Editing a nanobody against a bacterial HicB-like antitoxin

The target is a bacterial HicB-like antitoxin domain-containing protein: MKKGLNKLSYTVVFAAAEEGGYTATVPALPGCISEGDTFEQAKKNIAEAIGLYLEVTKPKDRASGLADFVIAPVSVSA

The starting nanobody, numbered sequentially along its chain, is: QVQLQESGGGSVQAGGSLKLSCAASGRPISLFIVGWFRQAPGQDREFVATIRRDGGTDYADSVKGRFTISRDNAKNTGYLQMNSLKPEDTAVYYCAAGVGNGSDEEDYYLYWGQGTQVTVSS

Folding the sequences together gives this model.
């Protein structure tokens, strides 16, 4: 028996809101955005949004793969 | 891909009512969050209302109690019932559809209609 299931992973950026909760964005999927009152809620909500995004969009409407993104701090003198 | 078309705009006197429609084609509207935004001449587009897939709603403070967002999944159409209209409600109204869980920000919406004019005279 062959396990042919594909498991897709997307980098998600969680930004904490001042009032609590998180906004979740997906760099590889422009316009795929969700939020939640807690981190766990935001994570659950963005997973649902990603699934729908992939269902309603075409591959050409998405950014290139996960390896194309780097998130890093940059120090500046102020 | 989904296409959205607004209708139901027009001119009305202050205190009147209008019901806007947002007809979806290509995909079931039930898959999306639905939002309404509006833009007066020379101003930024502003949030009006949103309805989530589970039916929960949110409204801009300026329209709370006067506007009601809804949808009819069988007709594949979203609605915005606007009561007690004021001259300040004059704008082009846009419906929008997104994949997230509802928001008052434009970035959450992937698909947009072309807009329908609402004019409220005093």
């Amino acid at each position: 028996m062959k396990k042919g299931l594909n498991k897709l992973s997307y980098t998600v950026v969680f930004a904490a809101a001042e009032e609590g909760g998180y906004t979740a964005t997906v760099p590889a999927l422009p316009g795929c955005i969700s939020e939640g009152d807690t981190f766990e809620q935001a994570k659950k909500n963005i997973a649902e949004a990603i699934g729908l995004y992939l269902e309603v969009t075409k591959p050409k409407d998405r950014a290139s793969g996960l390896a194309d993104f780097v998130i890093a701090p940059v120090s500046v003198s102020a | 891909q989904v296409q959205l078309q607004e209708s139901g705009g027009g001119s009305v006197q202050a205190g009147g009512s209008l019901k806007l429609s947002c007809a979806a084609s290509g995909r079931p509207i039930s898959l999306f969050i639905v939002g309404w935004f509006r833009q007066a001449p020379g101003q930024d587009r502003e949030f009006v209302a949103t309805i989530r897939r589970d039916g929960g709603t949110d409204y801009a403070d300026s329209v709370k109690g006067r506007f009601t967002i809804s949808r009819d999944n069988a007709k594949n159409t979203g609605y915005l019932q606007m009561n007690s209209l004021k001259p300040e409600d004059t704008a082009v109204y846009y419906c929008a559809a997104g994949v997230g869980n509802g928001s008052d920000e434009e970035d959450y919406y992937l698909y947009w209609g072309q807009g329908t004019q609402v004019t409220v005279s005093s």

None of these binders has been made or assayed, so all structures and binding effects are computed predictions.

Design 1 applies R27Q + G100D + L110Q to the starting nanobody, our initial template, and predicted affinity falls sharply. In the template, Arg27 of CDR1 hydrogen-bonds to the backbone of target Glu55. In CDR3, Gly100 lies near target Ile33, Ser34 and Ala49, and Leu110 rests on target Gly31 and Tyr53. The variant has no reliable pose, though putting polar groups into these largely nonpolar surroundings is a plausible cost.

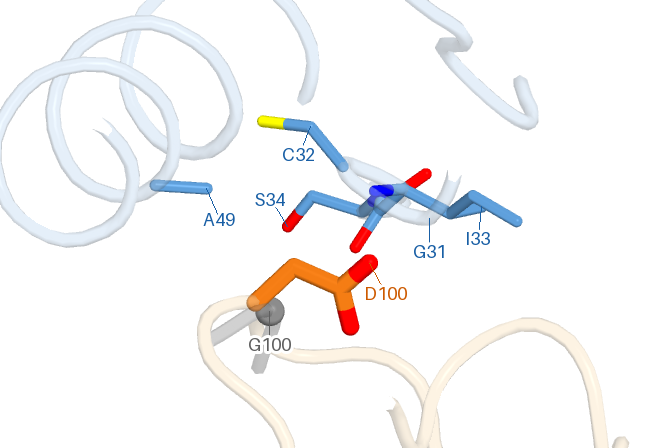
G100D, overlaid on the earlier pose near target Ile33, Ser34 and Ala49, with the old side chain gray, the new one orange and target residues blue. Each close-up shows one of several predicted models, with close polar atoms joined by dashes; the text goes by what most predictions agree on, which may be fewer bonds.

Design 2, R27H + D107R, is expected to enhance affinity and becomes the template. His27 trades the arginine's hydrogen bond for packing on Val56 of the target helix. In CDR3, Asp107 only grazed target Gly31 and Ile33, whereas Arg107 packs on Ile33, presumably using its long aliphatic stem. Either gain could outweigh the contacts that binder Tyr108 and Leu110 lose with target Ser34 and Gly31, respectively.

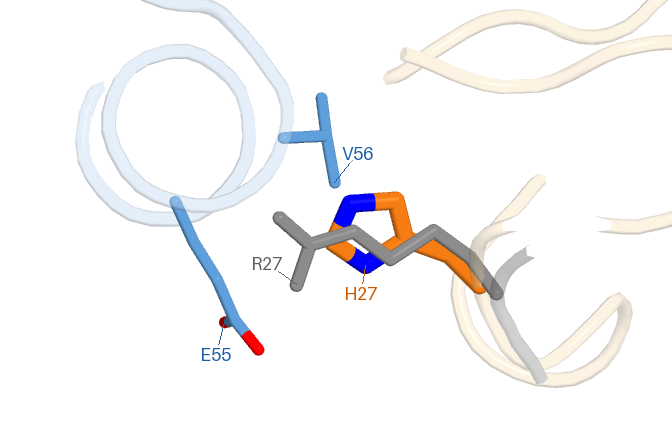
R27H beside target Glu55 and Val56.

With L31I + N101D + L110Y, design 3 is predicted to destabilize the complex severely. Binder Leu31 had packed on target Leu52, and Leu110 on target Tyr53, while Asn101 lay against target Glu35 and hydrogen-bonded to its backbone. No dependable pose remains. Aspartate is a suspect, since it lacks asparagine's side-chain donor and brings negative charge toward a glutamate.

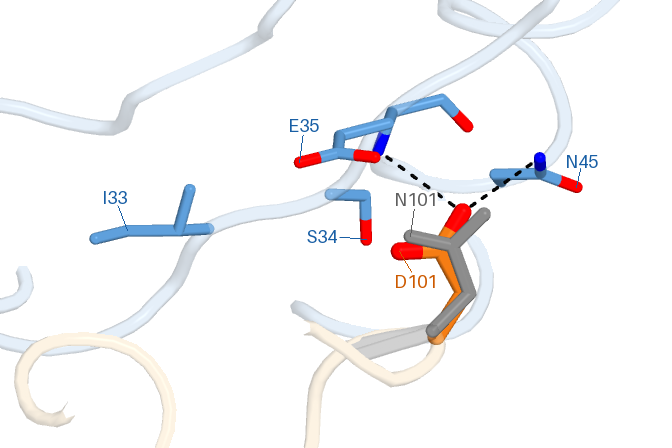
N101D with target Ile33, Ser34, Glu35 and Asn45.

Design 4 carries F32V + S103G + R107Y, and the modelled interface deteriorates badly. The edits shrink Phe32, the CDR1 ring lying on target Val56, remove a serine that skimmed target Glu35, and replace the arginine on target Ile33. Valine may be too short to do the ring's job, but the pose is too uncertain to tell.

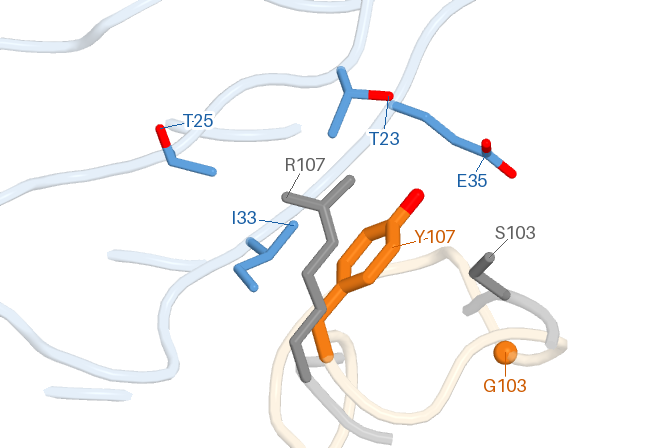
R107Y + S103G near target Thr23, Thr25, Ile33 and Glu35.

V99L + Y108F + Y111K, design 5, is expected to reduce affinity. These are all CDR3 positions. Leu99 keeps valine's contacts with target Leu52 and Tyr53 but loses Cys32. Phe108 gives up the tyrosine's hydrogen bond to target Glu35 and packs along Ile33, Ser34 and Glu35. Tyr111 had hydrogen-bonded to the backbone of target Val56, but Lys111 finds no lasting partner, and binder Gln1 loses its own backbone bond to Val56. The loosened hold on the helix may explain the decline.

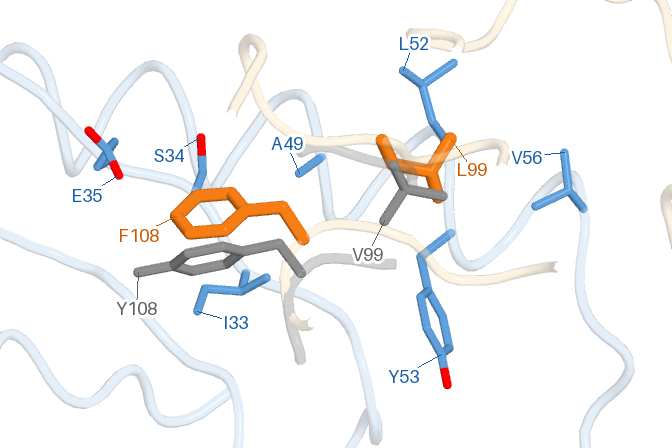
V99L + Y108F with target Ile33, Ser34, Glu35, Leu52 and Tyr53.

Predicted affinity falls with design 6, G100S + N101D. Ser100, like the glycine, makes only glancing contact with the target strand. Asp101 loses both the hydrogen bond and the packing that asparagine had with target Glu35, and merely brushes Ile33. That withdrawal fits repulsion between carboxylates, although the serine may contribute.

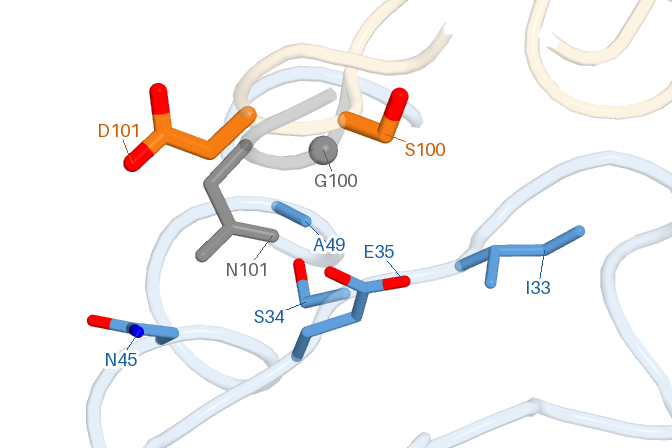
G100S + N101D near target Ile33, Ser34, Glu35 and Asn45.

Design 7, S103T + L110Y, is expected to hurt considerably. Tyr110 actually covers more of the target than leucine did, reaching loop residues Pro30 and Gly31 as well as Tyr53. However, Thr103 loses the serine's faint touch on target Glu35, and binder Asn101 stops packing there. Perhaps CDR3 shifts, but these contacts hardly account for so large a loss.

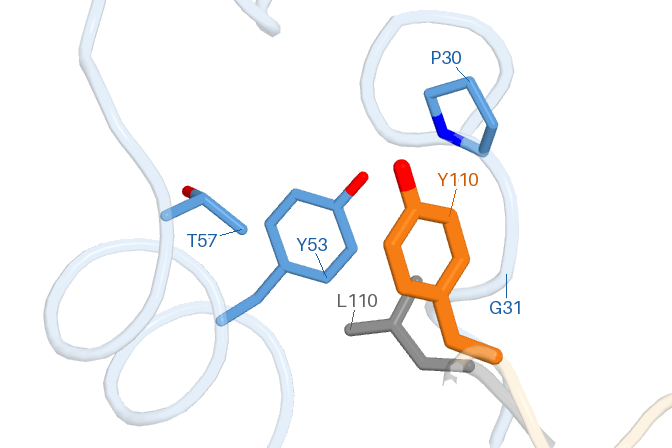
L110Y with target Pro30, Gly31, Tyr53 and Thr57.

For design 8, H27R + L31N + N101P, the modelled interface deteriorates greatly. The binder's contacts at stake are His27 on target Val56, Leu31 on target Leu52 and Asn101 on target Glu35, and no trustworthy pose shows what replaces them. Proline has no hydrogen-bond donor and constrains the backbone, which probably suits a position beside a strand poorly.

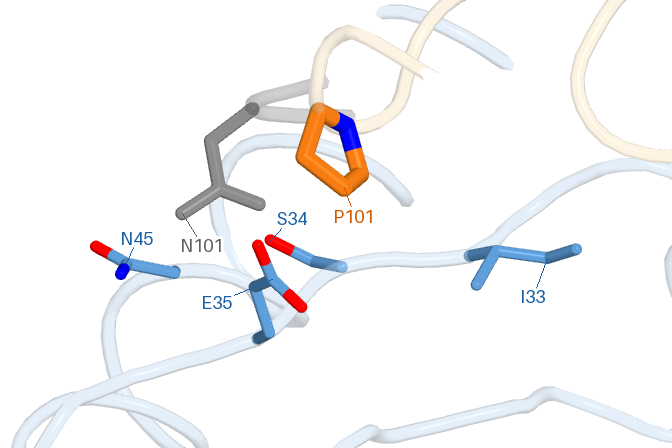
N101P near target Ser34, Glu35 and Asn45.

Design 9 combines F32L + S103M + L110A, and predicted affinity drops steeply. The binder's side chains on target Val56 and Tyr53 both get smaller, while a long methionine replaces the serine near target Glu35. Thinner hydrophobic cover on the helix is a reasonable guess, though the model settles on no clear pose.

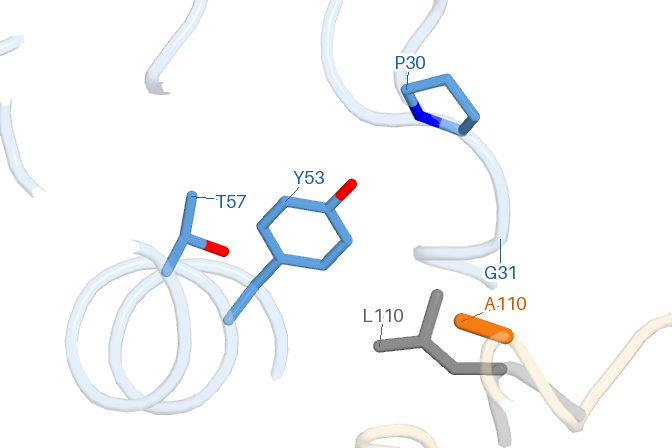
L110A with target Pro30, Gly31 and Tyr53.

Design 10, L31D + Y108F + Y111F, is predicted to stabilize the complex and takes over as the template. Asp31 still packs on target Leu52, despite its charge. Phe108 exchanges the hydrogen bond to target Glu35 for broad packing on Thr23, Ile33, Ser34 and Glu35. Phe111 packs on target Val56 instead of bonding to its backbone, and binder Gln1 loses its bond there too. Meanwhile binder His27 gains target Glu55, Phe32 gains Leu52, and Val99 gains Ala49. Closer packing seems to repay the lost hydrogen bonds. Y108F also appeared in design 5, so its accompanying edits evidently matter.

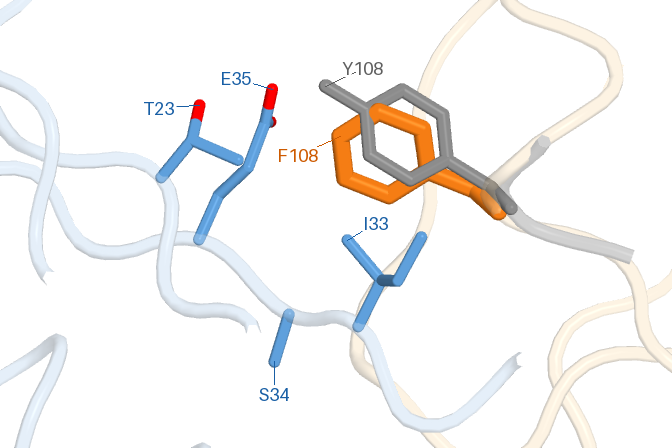
Y108F against target Thr23, Ile33, Ser34 and Glu35.

G100V + N101I + F111E, design 11, is expected to reduce affinity drastically, and it leaves no credible pose. In the current template, Asn101 hydrogen-bonds to target Ser34 as well as the Glu35 backbone, and isoleucine's side chain can do neither. Valine may crowd the glycine's space by target Ile33 and Ala49, while glutamate puts a charge where Phe111 covered target Val56.

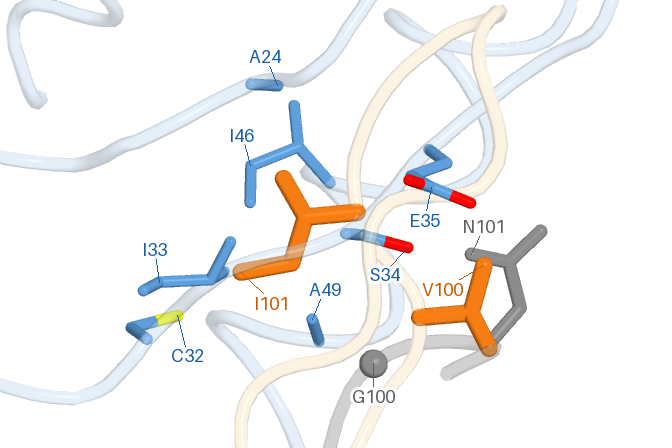
G100V + N101I, overlaid on the earlier pose near target Ile33, Ser34, Glu35 and Ala49.

Design 12 introduces F32L + V99A + G100E and is predicted to destabilize the complex heavily. Binder Val99 had nestled among target Cys32, Ala49, Leu52 and Tyr53, with Phe32 spanning target Leu52 and Val56. Shrinking both could leave gaps, and glutamate adds bulk and charge near target Ala49. With the pose unresolved, these remain inferences.

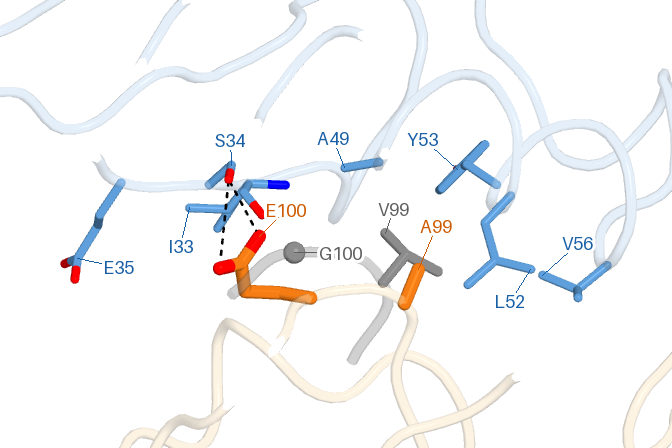
V99A + G100E with target Ile33, Ala49, Leu52 and Tyr53.

Predicted affinity falls a long way in design 13, H27Y + D31I + F32V. Ile31 packs on target Leu52 as aspartate did. Tyr27 keeps target Glu55 and Val56 but loses Leu52, and Val32 scarcely reaches the helix that phenylalanine covered. Binder Asn101 also loses hydrogen bonds to target Ser34 and Glu35. Its new packing on target Asn45, and a salt bridge from binder Arg53 to target Glu48, apparently cannot compensate.

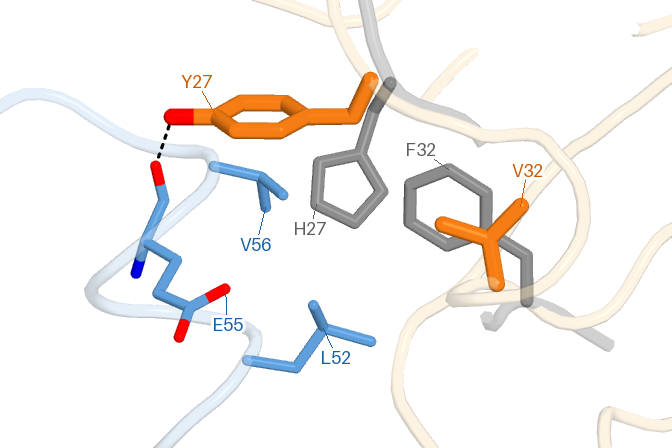
H27Y + F32V facing target Leu52, Glu55 and Val56.

Design 14, H27L + F32V + N101L, is expected to hurt badly. Leu27 and Val32 make only fleeting contact with target Val56 and Leu52, where the rings had packed. Leu101 keeps a backbone bond to target Ser34 and packs on Glu35 and Asn45, but asparagine's other hydrogen bonds disappear, and binder Phe108 leaves Glu35. The hold on both helix and strand appears to suffer.

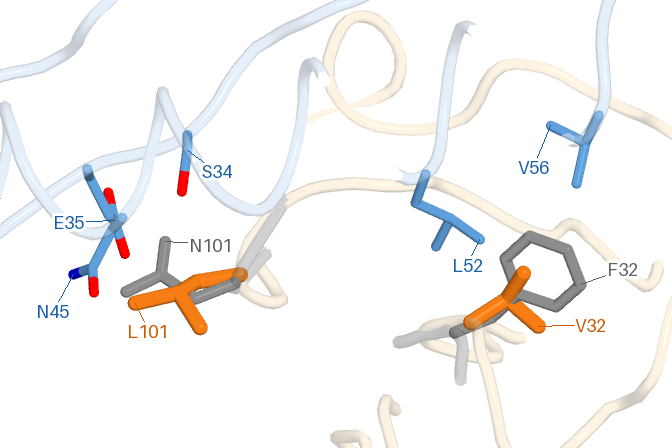
F32V + N101L with target Ser34, Glu35, Asn45, Leu52 and Val56.

In design 15, N101T + G102A + D104N, the modelled interface improves, making this the template. Thr101 gives up asparagine's bonds to target Ser34 but retains the one to the Glu35 backbone, and packs on Ser34 and Asn45. Ala102 only skims target Glu35, as glycine did, and neither Asp104 nor Asn104 has a steady contact. Threonine's pairing of hydroxyl and methyl is an attractive explanation, but alanine could stiffen the loop, and D104N removes a negative charge.

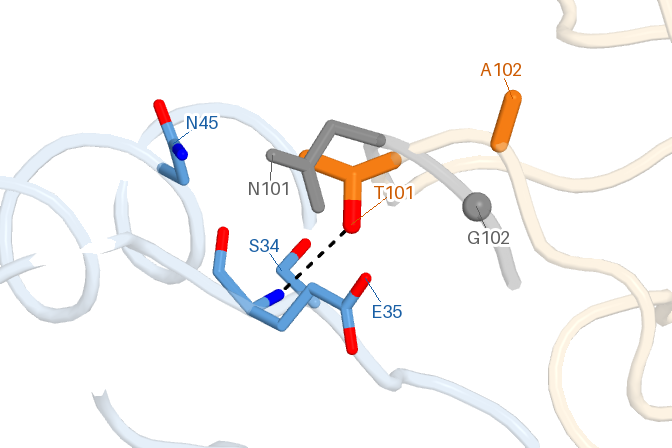
N101T + G102A beside target Ser34, Glu35 and Asn45.

Design 16 makes F32K + T101S, and predicted affinity falls markedly. Ser101 hydrogen-bonds to target Ser34 and the Glu35 backbone, though it loses threonine's packing on Asn45. Lys32 just grazes target Val56 and abandons Leu52, while binder His27 comes off target Glu55. Since the strand stays well engaged, the missing ring is the likelier cause.

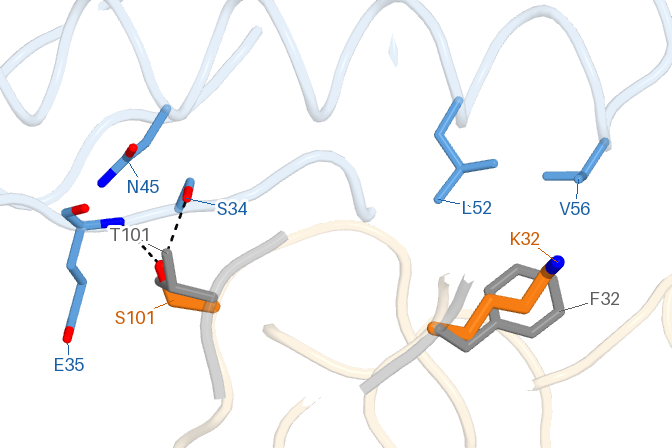
F32K + T101S with target Ser34, Glu35, Asn45, Leu52 and Val56.

R53L + F108K, design 17, is expected to reduce affinity substantially. Lys108 forms a salt bridge with target Glu35 and still packs on it and Ile33, but loses the ring's contact with Ser34. In CDR2, Arg53 only brushed target Leu52, and leucine makes no steady contact. An exposed salt bridge may be a poor substitute for a flat ring, although the arginine could matter more than its contacts suggest.

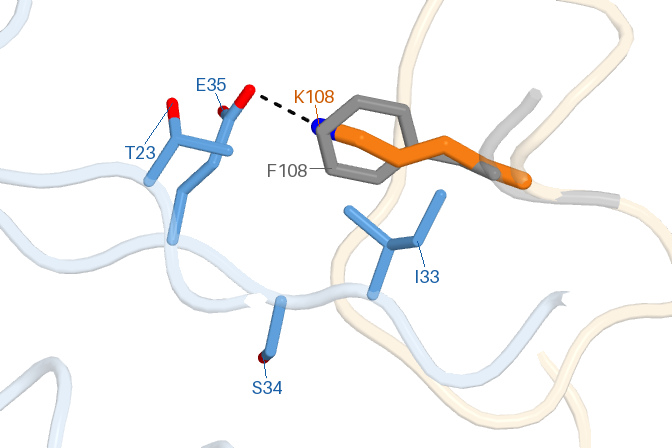
F108K with target Thr23, Ile33, Ser34 and Glu35.

Design 18, G100F + R107H + L110E, is predicted to destabilize the complex strongly. Phenylalanine may not fit where glycine approached target Ile33, Ser34 and Ala49. Histidine shortens the side chain that packed on target Ile33, and glutamate replaces the leucine on target Tyr53. No convincing pose emerges to separate these effects.

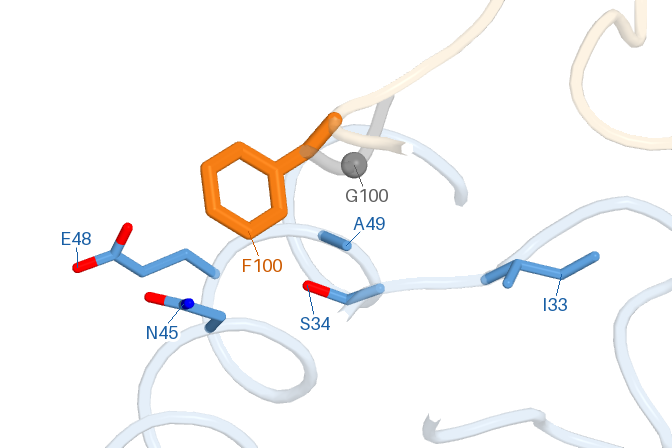
G100F near target Ile33, Ser34, Asn45, Glu48 and Ala49.

The best overall is design 15, which carries R27H + L31D + N101T + G102A + D104N + D107R + Y108F + Y111F. Its modelled interface is confident, and its predicted affinity is far above that of the starting nanobody.

Its sequence is: QVQLQESGGGSVQAGGSLKLSCAASGHPISDFIVGWFRQAPGQDREFVATIRRDGGTDYADSVKGRFTISRDNAKNTGYLQMNSLKPEDTAVYYCAAGVGTASNEERFYLFWGQGTQVTVSS

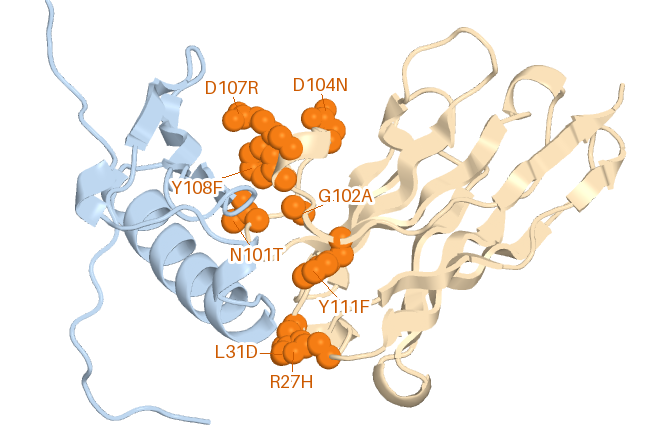
The whole final complex, with the target pale blue, the binder pale orange and side chains that differ from the start as orange spheres.

The predictions favor a binder that covers the target's hydrophobic helix face while holding the nearby strand. On the helix, they favor rings, with binder His27 and Phe32 on target Leu52 and Val56, and Phe111 on Val56. They also favor compact aliphatic side chains, with binder Val99 among target Cys32, Ala49, Leu52 and Tyr53, and Leu110 on Tyr53. Binder position 31 tolerates aspartate beside target Leu52. Along the strand, the preference is for a small polar residue at binder position 101, threonine in the best design, bonding to the target's Glu35 backbone, with binder Arg107 and Phe108 packing on target Ile33.

The predictions argue against replacing binder Gly100, Phe32 or Leu110, against aspartate, proline or purely hydrophobic side chains at 101, and against a charge at 111. They also warn that an added salt bridge or hydrogen bond need not repay lost packing. Because every design changed several residues together, these preferences are patterns across designs, and no single edit's effect is isolated.